Scientist: The target is an antibiotic biosynthesis monooxygenase from Hyphomicrobiales: MRKSTLRCRSGHGYGRCRETERAITEHSVRRSEVSQVTNIAFIRARSGRSEELGRRLLDLVVPSRQEPGCINYDVHRSDIDADLWCVYENWRSADDLAAHFDLPHMRAFVADVPELVDGDLDLRRFLMMSEPAPWRL

The starting minibinder is: SLEELFEKIFEFIKRGGDREETKELLEEVREKMKEEVKDEEDREEVKEKIKELREYAKEMIYSDEYDSRLFVKLIILIAAIEKALEQ

This is the structural model for those sequences.
Amino acid sequence: MRKSTLRCRSGHGYGRCRETERAITEHSVRRSEVSQVTNIAFIRARSGRSEELGRRLLDLVVPSRQEPGCINYDVHRSDIDADLWCVYENWRSADDLAAHFDLPHMRAFVADVPELVDGDLDLRRFLMMSEPAPWRL
Amino acid sequence: SLEELFEKIFEFIKRGGDREETKELLEEVREKMKEEVKDEEDREEVKEKIKELREYAKEMIYSDEYDSRLFVKLIILIAAIEKALEQ
């Protein structure tokens, strides 16, 4: 027989800790079976290069979306800082994200990063914890 | 030598070189590639080293010590080497 009890101080009738059942822990033990990964890239253009950076980022959209592991690939420009760009991406797996960086369209873009980008590409990885929104027509 | 260049790149990435060191190393890559790559045998050696660096970059993505800033620096260095081979 399995018994889970919390014992508080006894003897004077103030505690009911023995009768308190621990709440069943919320668990997401099966989240690891969803191997999807989110990558968010923050990219700052070098002075005077924002329009060209934007063109190069937009040129990645179609070939990236055609990759079998790509769920979405969306390019954004900050509405308050014209030099700041963002790419929001979801991939079926970390393997698919790794493969993305090996493909010709990405290799070509990366070769030009020192000329277009101020500093480093800022890549941040996430797991989507909500279900994706349904499409709307 | 080409071997010394690639050893320097691996050590730089393992050490976690900073932004300024990355700029200096990029310049050294461009210079050394011009000096050291003279024939097709040299080009094949470089291509083999590029494959090694790309495998290392893939392993970085899965590492418990993953650092995206180091990953980006590595793929930028690889791209610089690939571009130098196109000459």

Colleague: All structures and binding effects here are predictions from computer models, not measurements.

Scientist: What does the swap V72->Q do, in the binder's fourth helix?

Colleague: It comes out far behind the start in the prediction. V72 rests against the target's L121 and L123, whereas with glutamine the binder has no reliable placement. A longer, polar side chain probably suits those leucines poorly.

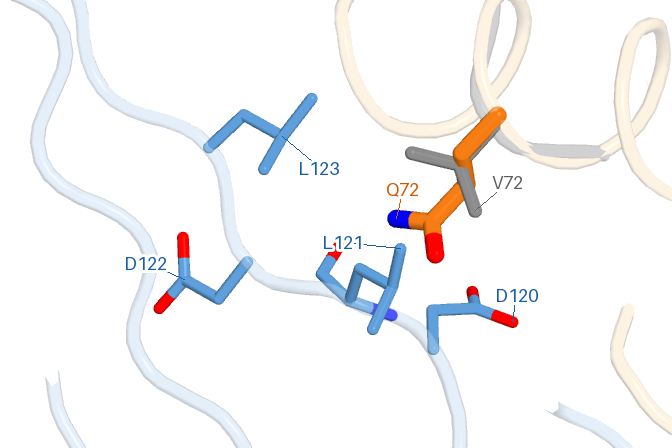
V72->Q laid onto the earlier pose near target D120, L121, D122 and L123, with the old side chain gray, the new orange and target residues blue. The close-ups each come from a single predicted structure, whose polar contacts are dashed; the description keeps to bonds found in a majority of the models.

Scientist: And I75->R, on the same helix?

Colleague: Predicted binding is essentially unchanged. Isoleucine touches the target's F101 and V110. Arginine gives up V110 but stays against F101, hydrogen-bonds to its backbone and forms a salt bridge with target D102. Binder R69 gains contact with target D120, while binder R54 and A79 lose contact with target R107 and V110, respectively. Gains and losses seem to cancel, so the start remains the current lead.

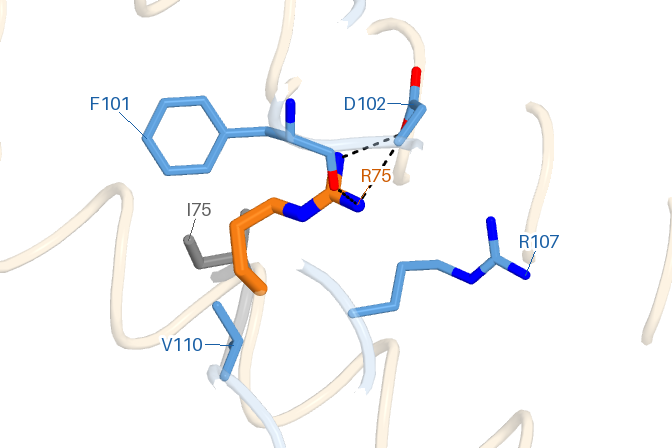
I75->R with target F101, D102, R107 and V110.

Scientist: What about F71->L together with A79->R?

Colleague: The pair is predicted to impair binding severely. Originally, F71 lies against the target's F101 and L123, and A79 against its V110 and A111. This candidate has no dependable pose. Losing the ring or crowding alanine's spot with a long, charged side chain could each be responsible.

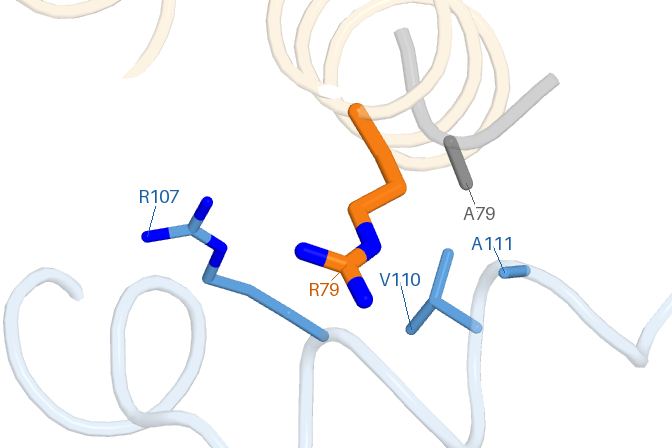
A79->R with target R107, V110 and A111.

Scientist: How does V72->L fare?

Colleague: It falls behind in the prediction. Valine's contacts with target L121 and L123 again give way to an uncertain pose. Leucine is hydrophobic too, so this site probably needs valine's compact shape as well as its nonpolar character.

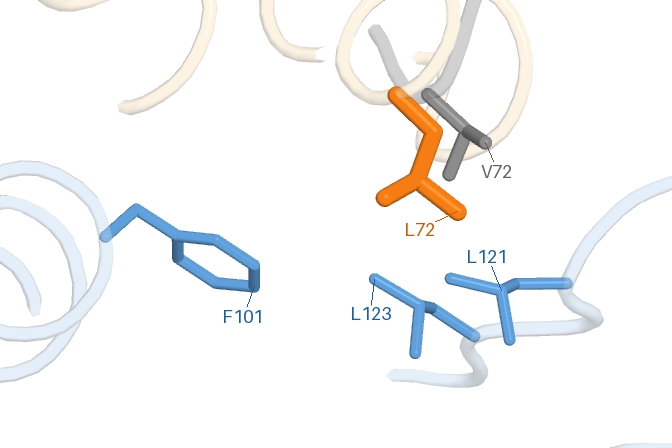
V72->L with target F101, L121 and L123.

Scientist: What happens with R19->L, in the binder's second helix?

Colleague: The prediction is about level, and the current lead stays. Arginine touches the target's G119 and forms a salt bridge with its D118. Leucine keeps only the G119 contact, suggesting that the bridge adds little.

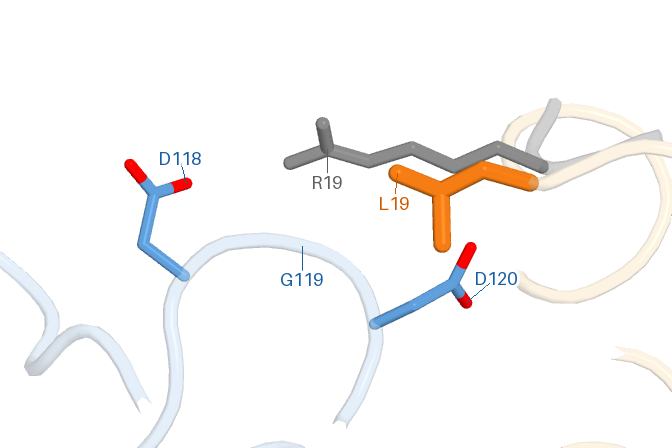
R19->L with target D118, G119 and D120.

Scientist: And K73->R with I76->V, both in the fourth helix?

Colleague: Together they are predicted to strengthen binding, and this candidate becomes the current lead. Arginine preserves lysine's salt bridge with target D120 and also lies against that residue. Valine retains isoleucine's contacts with target V113 and P114, though not V110 in this model. The broad, charged end of arginine may suit the aspartate, but this comparison cannot separate the swaps.

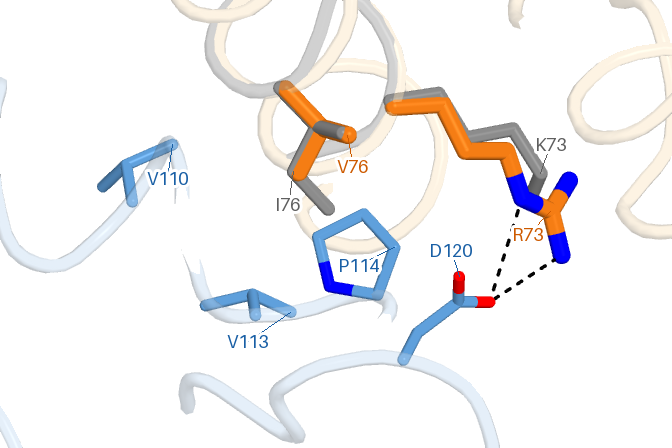
I76->V and K73->R, with the old binder laid onto the new pose, near target V110, V113, P114 and D120.

Scientist: What does R54->Q do, in the binder's third helix?

Colleague: It is predicted to weaken binding. Arginine forms a salt bridge with target D102 and leans on target R107, despite their like charges. Glutamine loses the bridge and only grazes R107. Relieving the repulsion apparently does not repay those losses.

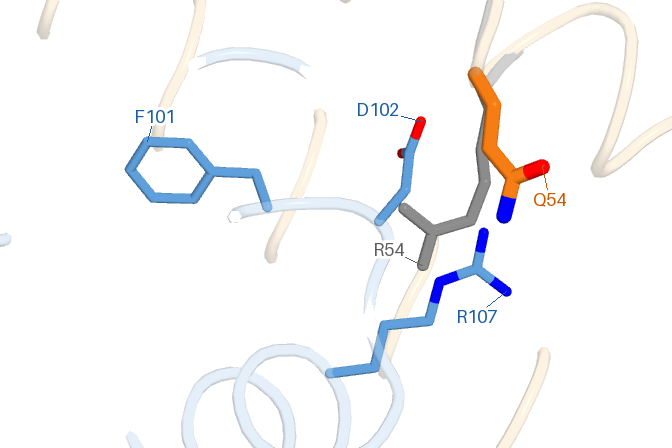
R54->Q with target F101, D102 and R107.

Scientist: And R54->Y?

Colleague: That comes out behind the current lead in the prediction. Tyrosine maintains contact with target R107 but cannot form the salt bridge to D102. Both replacements are uncharged, which suggests that positive charge helps here.

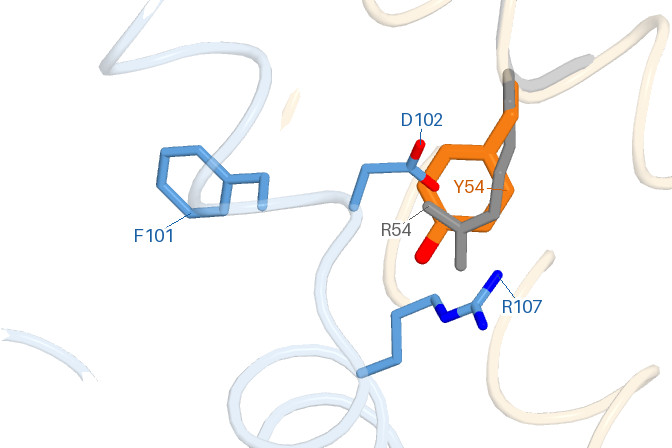
R54->Y with target F101, D102 and R107.

Scientist: What about I75->V?

Colleague: The swap is predicted to impair binding. Valine still meets target V110 but, one carbon smaller, no longer touches F101. Isoleucine and arginine both reach that ring, so reaching it may be this position's main job.

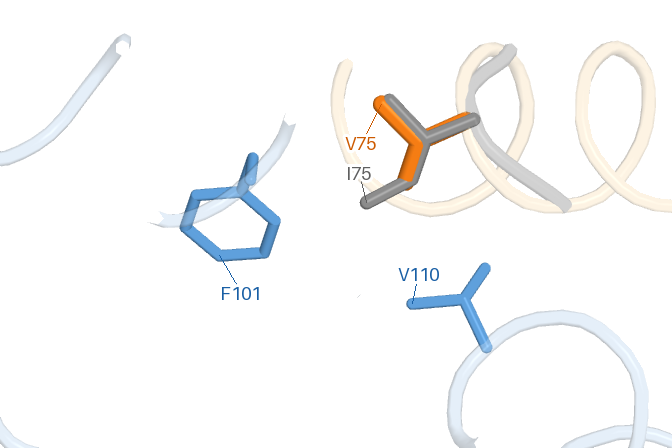
I75->V with target F101 and V110.

Scientist: How does R19->Y compare?

Colleague: It comes out ahead in the prediction and becomes the current lead. Tyrosine gives up the salt bridge with target D118, stays against G119, and hydrogen-bonds to both the G119 backbone and target R46. Leucine's side chain cannot make such bonds, which may explain why it only matches arginine.

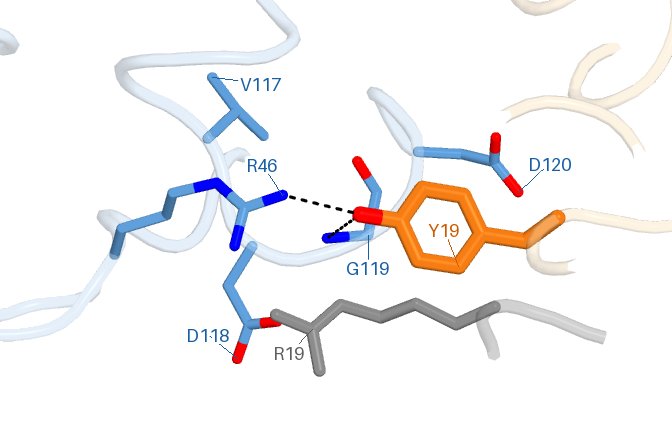
R19->Y with target R46, V117, D118, G119 and D120.

Scientist: And Y66->F, in the loop between the binder's third and fourth helices?

Colleague: Predicted binding hardly moves, so tyrosine stays. It has no consistent target contact in the current lead, while phenylalanine settles against target R125. That added contact seems to count for little.

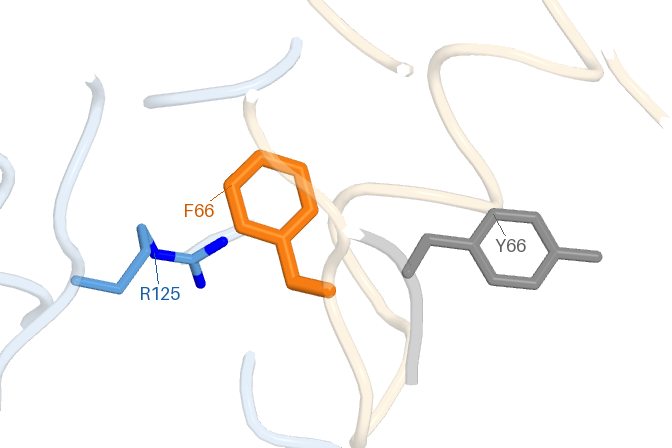
Y66->F with target R125.

Scientist: What about D64->E, in the same loop?

Colleague: It ties with the current lead in the prediction and is not kept. Neither acidic side chain makes lasting contact with the target, so the extra length presumably has nothing to engage.

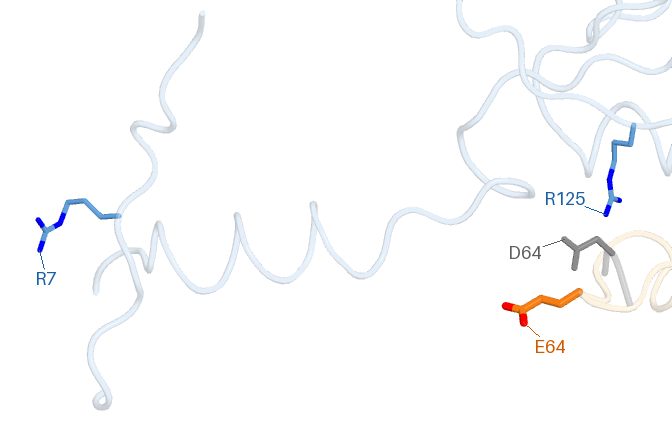
D64->E with target R7 and R125.

Scientist: What happens when I61->V, in the third helix, accompanies R73->K?

Colleague: This candidate is predicted to weaken binding sharply. Yet valine keeps isoleucine's contact with target A98 and its backbone hydrogen bond to target R125, and lysine keeps both the contact and the salt bridge with target D120. The contacts do not explain the drop.

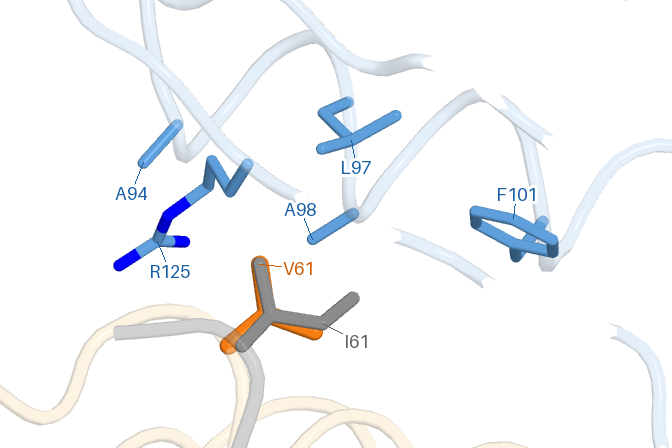
I61->V with target A94, L97, A98, F101 and R125.

Scientist: And R73->H?

Colleague: Histidine is predicted to impair binding. It still touches target D120, but a hydrogen bond replaces the salt bridge, plausibly because histidine is shorter and mostly uncharged. Binder Y19 also gains contact with D120, while binder F71 loses target L123.

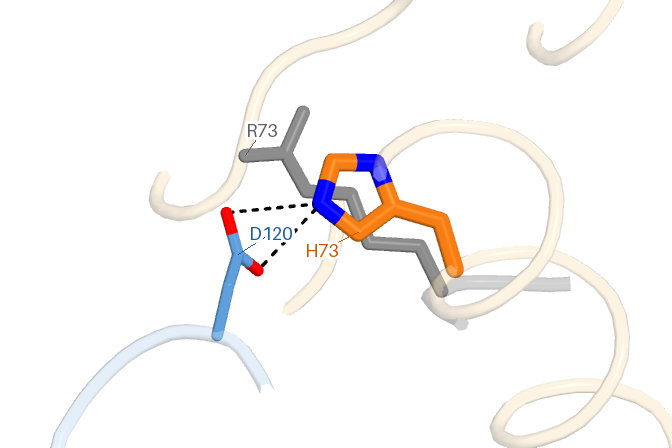
R73->H with target D120.

Scientist: What does L26->A do, in the second helix?

Colleague: It lands far behind in the prediction. Leucine rests on target P114, which alanine does not steadily reach. Binder Y19 picks up contact with target D120 and a hydrogen bond to the V117 backbone, while binder K23 comes near the like-charged target R46. Leucine may both cover the proline and hold this part of the binder in position.

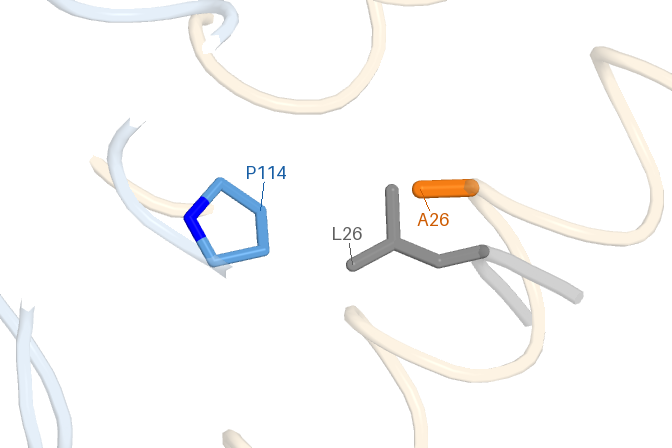
L26->A with target P114.

Scientist: What about R73->K alone?

Colleague: It is predicted to weaken binding. Both residues touch target D120 and form a salt bridge with it, so the contacts leave the difference unexplained. Still, this isolates a preference for arginine, which probably contributes to the gain from K73->R with I76->V. The drop is also smaller than when I61->V is included, suggesting that swap has its own cost.

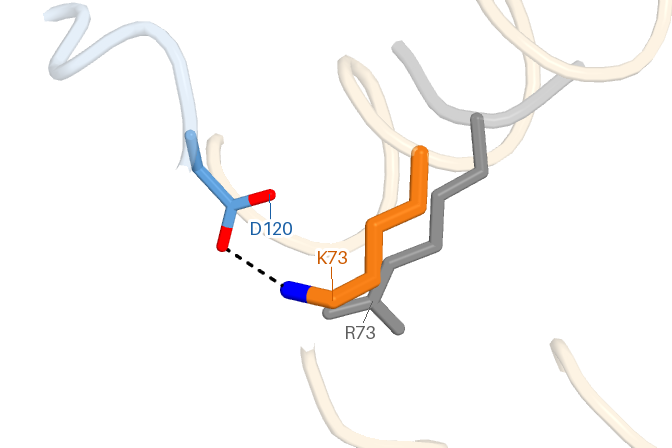
R73->K with target D120.

Scientist: And V76->A?

Colleague: The prediction puts it far behind. In the current lead, valine nestles against target V110, V113 and P114, but with alanine the binder's position becomes uncertain. Isoleucine and valine both cover this hydrophobic patch, and alanine is probably too small.

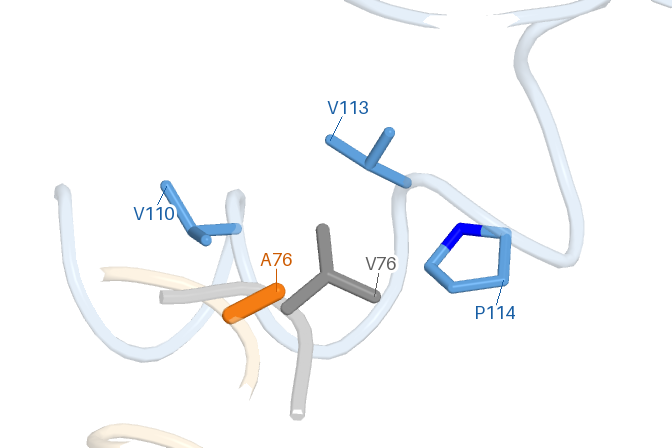
V76->A with target V110, V113 and P114.

Scientist: How does Y62->L fare, in the third helix?

Colleague: It is predicted to improve binding and becomes the current lead. Leucine loses tyrosine's hydrogen bond to target D95, but keeps contact with A94 and D95 and adds A98. Neighboring binder I61 now also reaches target L97 and F101. The smaller side chain may let the helices fit more closely, outweighing the lost bond.

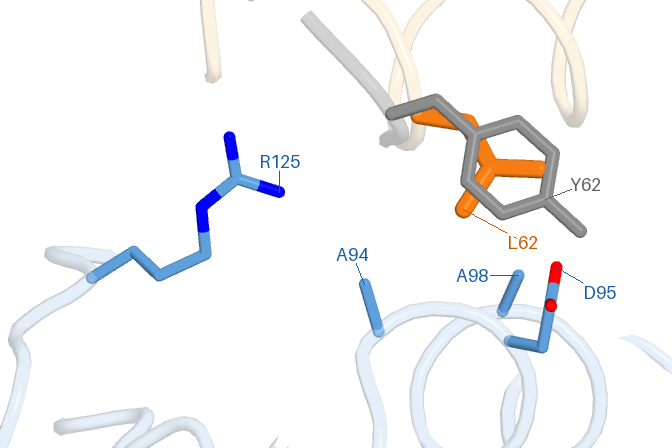
Y62->L with target A94, D95, A98 and R125.

Scientist: Which design is best overall?

Colleague: That one, carrying R19->Y, Y62->L, K73->R and I76->V. It comes out far ahead of the start in the prediction, with a confidently modelled interface. Its sequence is: SLEELFEKIFEFIKRGGDYEETKELLEEVREKMKEEVKDEEDREEVKEKIKELREYAKEMILSDEYDSRLFVRLIVLIAAIEKALEQ

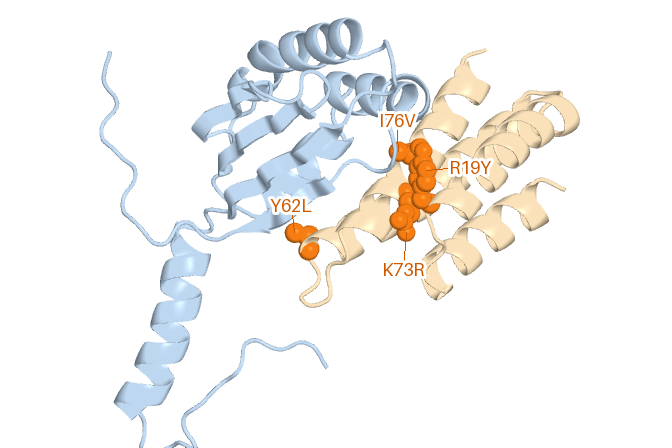
The whole final complex, with the target pale blue, the binder pale orange and side chains that differ from the start as orange spheres.

Scientist: What does this target want from a binder?

Colleague: The predictions favor well-fitted hydrophobic side chains across the target's F101, V110, V113, P114, L121 and L123. On the binder, that means compact valine at 72, isoleucine's reach at 75, more bulk than alanine at 76, and leucine at 26. Binder I61 and L62 cover the target helix around A98. F71 and A79 also sit in the interface, though they are only varied together.

Around that core, the predictions favor binder Y19 hydrogen-bonding to the target's G119 backbone and binder R73 pairing with target D120. Tyrosine's bond to target R46 is absent from the final model. Arginine is also preferred at binder position 54, although its bridge to target D102 is likewise absent there, leaving the reason uncertain.

They argue against longer side chains at binder position 72, shrinking 26 or 75, alanine at 76, and lysine or histidine at 73. The conservative loop swaps at 64 and 66 make little predicted difference.